The target is a bacterial HNH domain-containing protein, possibly just one domain of it.

Target sequence: MSYKNKKEQVWGKGKKVRGKDPNLYRRDDLGNEIYYHSYGKNTPMGWEIDHSKPQSKGGTDHLNNLRPLQTKENRKKGNKY

Starting antibody Fv: VH: QVQLQESGPGLVKPSETLSLTCTVSGFSISDGLWHWVRQAPGKGLEWLGVIDSEGDTLYNTPFTSRLTISVDTSKNQFSLKLSSVTAADTAVYYCAREYEPGIDHWGQGTLVTVSS VL: EIVLTQSPDFQSVTPKEKVTITCRASQSVYTSLHWYQQKPDQSPKLLIKHASTLESGIPSRFSGSGSGTDFTLTINSLEAEDAATYYCQQWGLNHLTFGQGTKLEIK

This is the structural model for those sequences.
């Protein structure tokens, strides 16, 4: 399974933003607006793939455990806690 | 303060490869999207392509066969190679940053003339 | 490919006038349209993001409006330093395009 395919699938789990192109803009579960082209970037609208159940606690790489999350929020959360 | 500076030869012979480097200071190249845009004398802006720090590129369709954009994160630089140039490739070449949607910082531009 | 068509191509303007420049997209770009100013012999400068959001440091006499296919840049009470070429720009999923430009000259 290609990494590009998983990225696009996870992007689709983001909430659509009224009036904005859903291929380019979404909201994460915390309400932060994210921009598709800013994947993996530490920018205001940057985003990463987050494990809803952390891998350190047995979370999987299945799509149902993955979500898009703003980069700053994801890195603030860290890989612990 | 973010600064971008283009460097490379200002004169290139027809059929040869145009090669430019953009040096980025005041900002980590890992955190931006890096564009090349050109402007022929007296003409408008023409987007060439974009690269991220992972090396993922998107090229403007007419250039896909001739254009290579690359990044060197250890030097905080990204580069342009345009092969098989003709007089139509004479232009001012700009490197530019996109941090949020919108290209918010531009280099000063460098004129490249394609002439025998 | 999304084509951006600006109007007019060229306009001679008087200081203190209100100036309006338009940009029409061949397909909806929602609000993902940006405006740039390029003064003679200078690099382009970002003016307006997302159709209507003024970039930091840009004078309040500049404003933008529109969504979908029809967009407007307005300069309220033009100043001599506003003599420049103005470009609209969109970036969808696959293509980034600029309008052809609108050149403003001062009478």
């Amino acid at each position: 399974m290609s990494y590009k395919n998983k990225k696009e699938q996870v992007w689709g789990k983001g909430k659509k933003v009224r009036g904005k192109d859903p291929n380019l803009y979404r909201r994460d579960d915390l309400g932060n607006e994210i921009y598709y082209h800013s994947y993996g970037k530490n920018t205001p609208m940057g985003w990463e793939i987050d494990h809803s159940k952390p891998q350190s606690k047995g979370g999987t790489d299945h799509l149902n455990n993955l979500r898009p999350l703003q980069t700053k929020e994801n890195r603030k959360k860290g890989n612990k806690y | 303060q973010v600064q971008l500076q283009e460097s490379g030869p200002g004169l290139v012979k027809p059929s040869e490869t145009l090669s430019l480097t953009c040096t980025v200071s005041g900002f980590s190249i890992s955190d931006g999207l890096w564009h090349w845009v050109r402007q022929a004398p007296g003409k408008g802006l023409e987007w060439l392509g974009v690269i991220d720090s992972e090396g993922d590129t998107l090229y403007n369709t007419p250039f896909t066969s001739r254009l290579t954009i690359s990044v060197d994160t250890s030097k905080n630089q990204f580069s342009l190679k345009l092969s098989s140039v003709t007089a139509a490739d004479t232009a001012v070449y700009y490197c530019a940053r996109e941090y949020e949607p919108g290209i918010d910082h531009w280099g000063q531009g460098t004129l490249v003339t394609v002439s025998s | 490919e999304i084509v951006l068509t600006q109007s007019p191509d060229f306009q001679s303007v008087t200081p203190k006038e209100k100036v309006t420049i338009t940009c029409r997209a061949s397909q909806s770009v929602y609000t993902s349209l940006h405006w740039y100013q390029q003064k003679p012999d200078q690099s382009p400068k970002l003016l307006i993001k997302h159709a209507s959001t003024l970039e930091s440091g840009i004078p309040s006499r500049f404003s933008g409006s529109g969504s979908g296919t029809d967009f407007t840049l307005t300069i309220n009470s033009l100043e001599a330093e506003d003599a420049a070429t103005y470009y609209c720009q969109q970036w969808g999923l696959n293509h980034l395009t600029f309008g052809q430009g609108t050149k403003l000259e001062i009478k």

The site is mostly loops, spanning target Gly19 to Tyr25 and Tyr35 to Met45, with those two tyrosines on strands. Numbering runs sequentially along each chain rather than following an antibody scheme. All structures and binding effects here are computational predictions, not experimental measurements. Each variant is made from the parent sequence, the best design so far.

## Variant 1

What follows from changing heavy-chain tyrosine 99 to glutamate and glutamate 100 to aspartate? The score is essentially unchanged, and the parent stays. Glu99 loses the tyrosine's packing against target Pro44, while Asp100 gains hydrogen bonds to target Ser38, Thr43 and the Met45 backbone. Loss and gain may cancel.

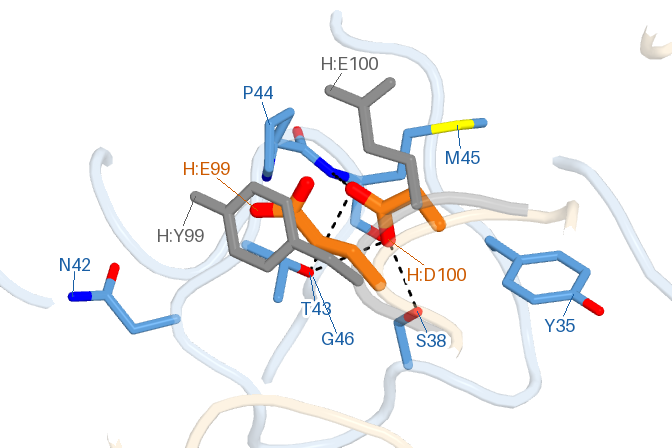
Heavy-chain tyrosine 99 to glutamate and glutamate 100 to aspartate near target Ser38, Thr43, Pro44 and Met45, with old side chains gray, new ones orange and target residues blue. Here and below, any dashes link polar atoms that lie close in one sampled model; the description keeps to bonds found in a majority of the models.

## Variant 2

What about heavy-chain tyrosine 99 to leucine with light-chain tryptophan 91 to phenylalanine? This variant is predicted to bind more weakly. In the parent, Tyr99 rests against target Thr43 and Pro44, and Trp91 against target His37. The variant cannot be placed reliably, so contacts cannot explain the decline.

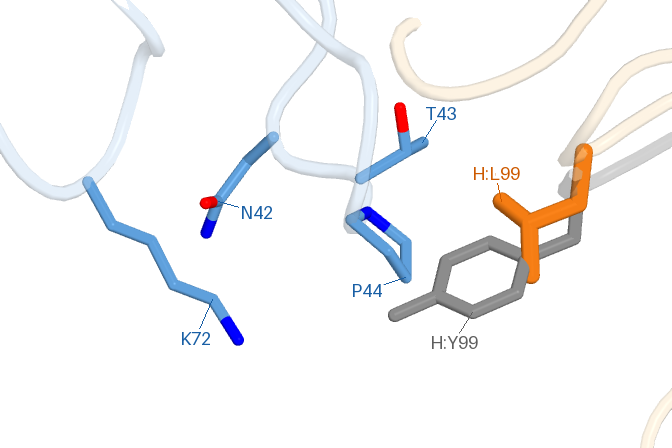
Heavy-chain tyrosine 99 to leucine, near target Thr43 and Pro44.

## Variant 3

How do heavy-chain serine 30 to threonine and glutamate 98 to threonine fare with light-chain tyrosine 30 to histidine? The combination is superior by the score and becomes the parent sequence. Thr30 still grazes target Lys41, Thr98 gives up a faint contact with target Tyr35, and His30 keeps the packing against target Lys20 and Asp21. Nothing here clearly accounts for the gain.

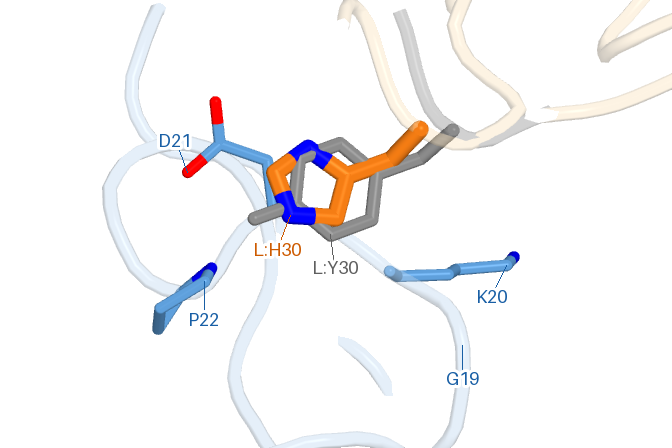
Light-chain tyrosine 30 to histidine, beside target Lys20 and Asp21.

## Variant 4

What happens with heavy-chain glutamate 100 to aspartate and light-chain tryptophan 91 to proline? Predicted binding holds level, and neither is kept. Asp100 still lies against target Pro44. Proline loses the tryptophan's packing and hydrogen bond with target His37, but new backbone hydrogen bonds may compensate: light-chain Thr31 to target Gly19, and light-chain Leu93 to His37.

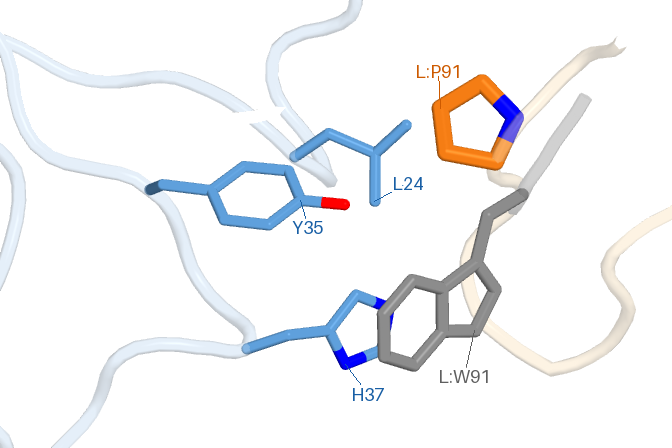
Light-chain tryptophan 91 to proline, with target Leu24, Tyr35 and His37.

## Variant 5

Where do heavy-chain aspartate 31 to histidine and light-chain histidine 30 to tyrosine lead? The variant scores about the same, so the parent stands. His31 settles against target Asn42, and the larger Tyr30 ring adds target Gly19 and Pro22 to its contacts. Broader contact does not guarantee a better prediction.

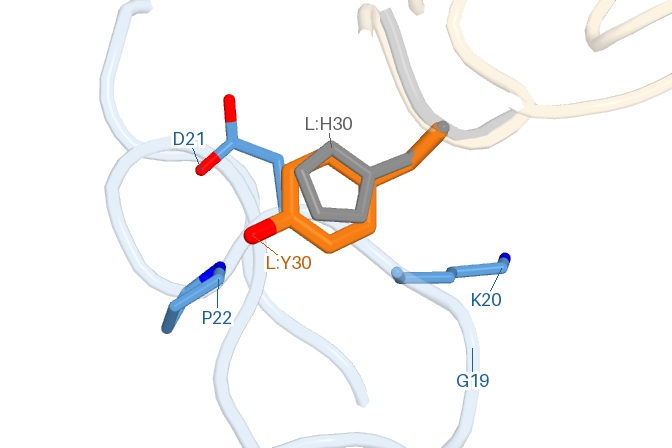
Light-chain histidine 30 to tyrosine, along target Gly19 to Pro22.

## Variant 6

What comes of heavy-chain threonine 30 to aspartate and glutamate 54 to arginine, plus light-chain tryptophan 91 to threonine? The result is far inferior by the score, with no dependable binding geometry. Both heavy-chain positions previously brushed target Lys41, which arginine might repel. Trp91 engaged target His37, but its removal was tolerated earlier, so the cause is uncertain.

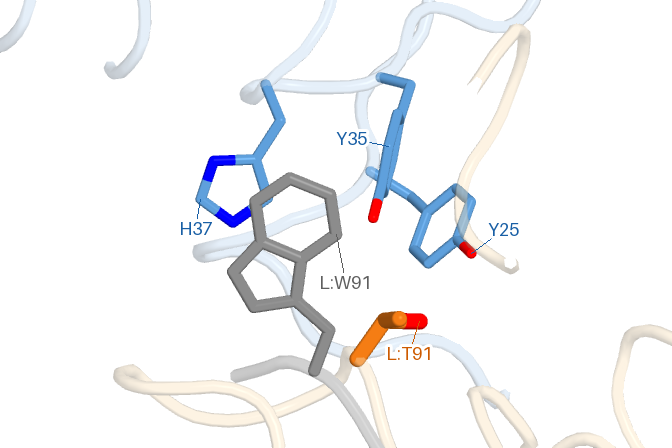
Light-chain tryptophan 91 to threonine, overlaid on the parent's pose near target Tyr25, Tyr35 and His37.

## Variant 7

How does the design respond to heavy-chain proline 101 to glutamate and light-chain threonine 31 to glutamine? It is predicted to bind much more weakly, and its position becomes uncertain. Thr31 only skimmed target Gly19 and Lys20, whereas Pro101 nestled against target Tyr25, Tyr35 and Met45. That largely hydrophobic patch probably suits a compact ring better than a charge, though neither substitution is tested alone.

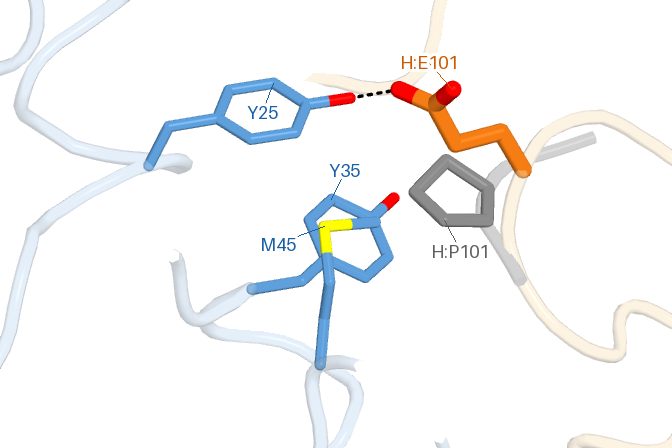
Heavy-chain proline 101 to glutamate, among target Tyr25, Tyr35 and Met45.

## Variant 8

What if heavy-chain leucine 33 to aspartate joins light-chain serine 32 to isoleucine and leucine 93 to glycine? The score hardly moves, and the parent remains. The binder shifts, and the leucines' packing against target His37 and Tyr36 disappears. Asp33 takes over the salt bridge to target Lys41 from heavy-chain Asp52, while Ile32 meets target Tyr25 and Tyr35, apparently an even trade.

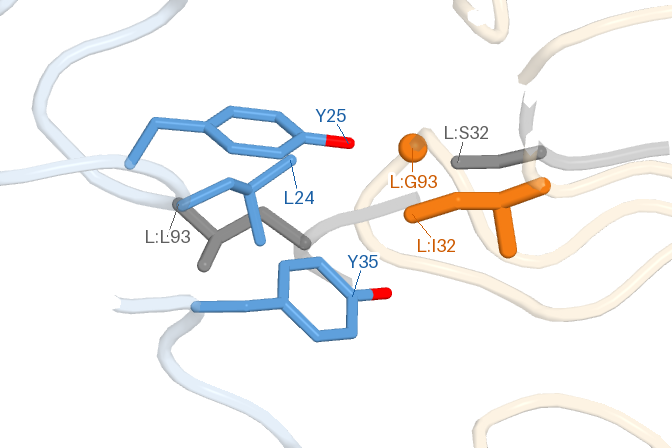
Light-chain leucine 93 to glycine and serine 32 to isoleucine near target Leu24, Tyr25 and Tyr35, with the parent overlaid on the new pose.

## Variant 9

What do heavy-chain serine 53 to histidine and glutamate 100 to aspartate do alongside light-chain histidine 30 to tyrosine? The variant is predicted to bind more tightly, and all three carry forward. His53 packs against target Lys41, which serine scarcely reached. Asp100 eases away from target Pro44, and Tyr30 covers target Gly19 to Pro22. The latter two appeared in neutral variants, which suggests a role for His53 without isolating it.

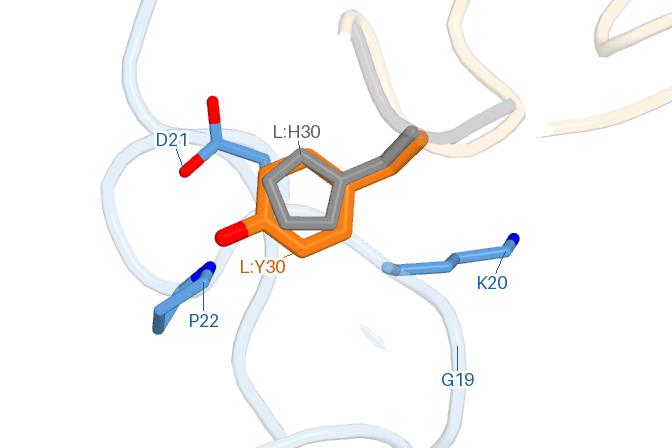
Light-chain histidine 30 to tyrosine, beside target Gly19, Lys20, Asp21 and Pro22.

## Variant 10

How about heavy-chain aspartate 52 to leucine with light-chain tryptophan 91 to tyrosine? Superior by the score, this becomes the parent sequence. The salt bridge to target Lys41 goes, and Tyr91 touches target His37 without the former hydrogen bond. However, Lys41 gains a backbone hydrogen bond from heavy-chain Gly32 and packing from heavy-chain Leu33, while heavy-chain His53 moves to target Tyr39. This rearrangement may outweigh the losses.

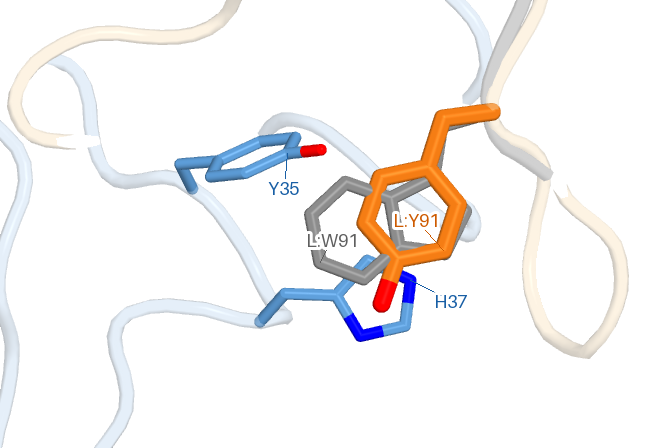
Light-chain tryptophan 91 to tyrosine, near target Tyr35 and His37.

## Variant 11

What is the effect of heavy-chain threonine 98 to glutamate and glycine 102 to proline? Predicted binding tightens, and both enter the parent sequence. Unlike threonine, Glu98 reaches target Tyr35, packing and hydrogen bonding there, although light-chain His50 loses its hydrogen bond to target Tyr25. Pro102, like glycine, makes no lasting target contact but may stiffen the loop.

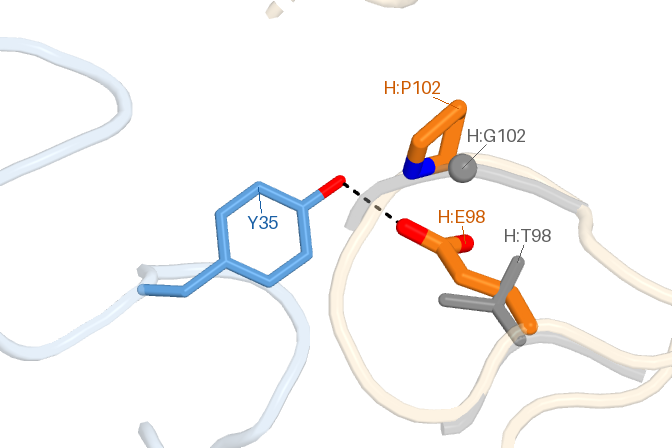
Heavy-chain threonine 98 to glutamate and glycine 102 to proline, with target Tyr35.

## Variant 12

How does heavy-chain glutamate 98 to tyrosine combine with light-chain glycine 92 to valine? The pair is far inferior by the score and yields no trustworthy pose. Glu98 had hydrogen bonded to target Tyr35, and the Gly92 backbone to target His37. A bulky ring or a branched valine might disturb those arrangements.

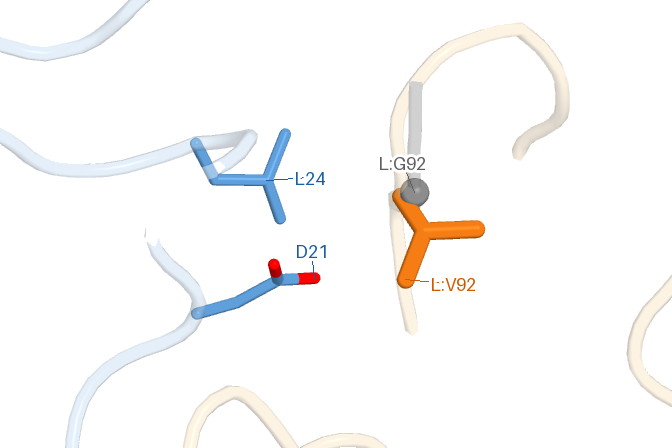
Light-chain glycine 92 to valine, near target Asp21 and Leu24.

## Variant 13

What results from heavy-chain glycine 32 to tryptophan and glutamate 98 to valine, with light-chain glycine 92 to asparagine? The design is expected to bind more weakly. Both glycine replacements keep their backbone hydrogen bonds, and Trp32 adds packing against target Thr43. Yet Val98 loses target Tyr35 and heavy-chain Pro101 loses target Tyr25, so reduced contact with this aromatic patch may contribute.

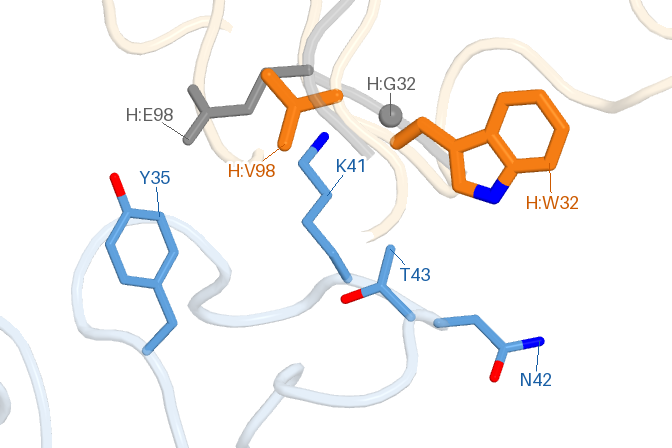
Heavy-chain glycine 32 to tryptophan and glutamate 98 to valine, with target Tyr35, Lys41 and Thr43.

## Variant 14

Where do heavy-chain tyrosine 99 to histidine and light-chain serine 32 to isoleucine leave the design? It is far inferior by the score. His99 retains target Thr43 and Pro44, Ile32 gains packing against target Asp21, Leu24 and Tyr25, and the light chain adds hydrogen bonds. The contacts leave this large drop unexplained.

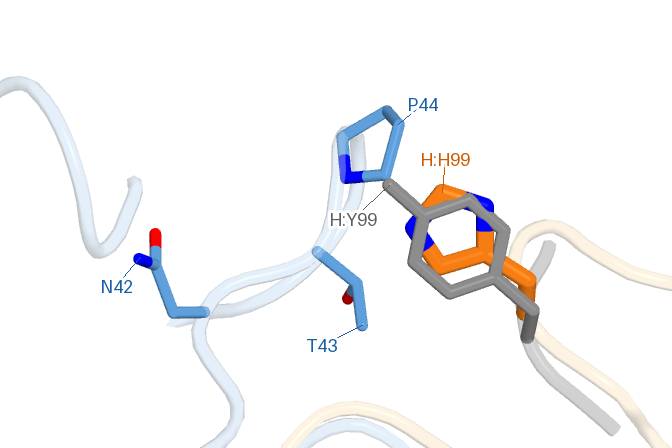
Heavy-chain tyrosine 99 to histidine, beside target Asn42, Thr43 and Pro44.

## Variant 15

What happens with light-chain tyrosine 30 to aspartate and leucine 93 to lysine? Much weaker binding is predicted, and the binder shifts. Asp30 keeps target Lys20 but loses Asp21 and Pro22, and sits near target Glu33, where like charges probably repel. Lys93 loses the packing against target Tyr36 and the backbone hydrogen bond to target His37.

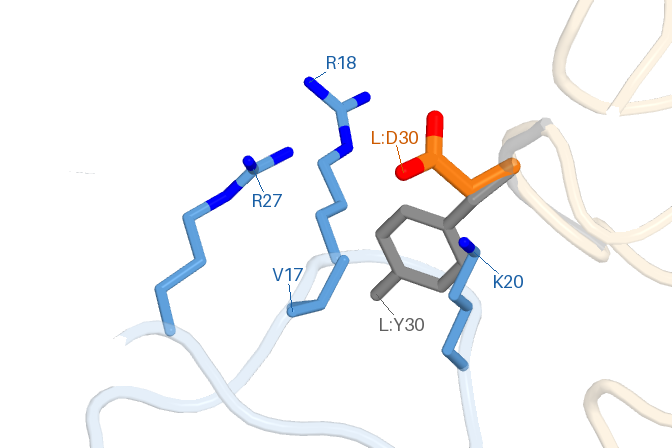
Light-chain tyrosine 30 to aspartate near target Arg18, Lys20 and Arg27, with the parent overlaid on the new pose.

## What this target wants

The best design is variant 11, far superior to the start by the score and with a confidently modelled interface. It carries heavy-chain Thr30, Leu52, His53, Asp100 and Pro102, and light-chain Tyr91.

Final sequence: VH: QVQLQESGPGLVKPSETLSLTCTVSGFSITDGLWHWVRQAPGKGLEWLGVILHEGDTLYNTPFTSRLTISVDTSKNQFSLKLSSVTAADTAVYYCAREYDPPIDHWGQGTLVTVSS VL: EIVLTQSPDFQSVTPKEKVTITCRASQSVYTSLHWYQQKPDQSPKLLIKHASTLESGIPSRFSGSGSGTDFTLTINSLEAEDAATYYCQQYGLNHLTFGQGTKLEIK

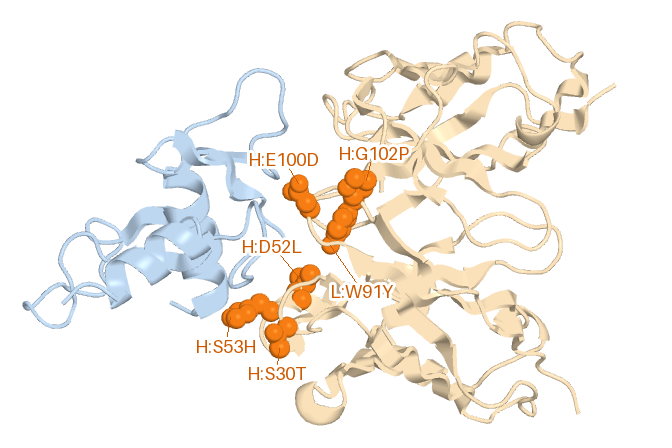
The final complex, with the target pale blue, the binder pale orange and side chains that differ from the start as orange spheres.

In the heavy chain, the predictions favor compact, nonpolar Pro101 against target Tyr25, Tyr35 and Met45, and aromatic Tyr99 over target Thr43 and Pro44. Glu98, paired with Pro102, supplies a hydrogen bond to target Tyr35. Target Lys41 is held by heavy-chain Leu33 and the backbones of Thr30 and Gly32, without a salt bridge, while the heavy-chain His53 ring meets target Tyr39 and Gly40.

In the light chain, they favor a ring at position 30 against target Lys20 and Asp21, Tyr91 against target His37, and nonpolar Leu93 against target Tyr36. The backbones of Gly92 and Leu93 also hydrogen bond to target His37.

The predictions discourage acidic residues at heavy-chain 101 or light-chain 30, lysine at light-chain 93, and valine at light-chain 92. Variants with tyrosine or valine at heavy-chain 98, leucine or histidine at heavy-chain 99, or phenylalanine or threonine at light-chain 91 also score poorly. Because every variant combines substitutions, each single-position preference remains an inference.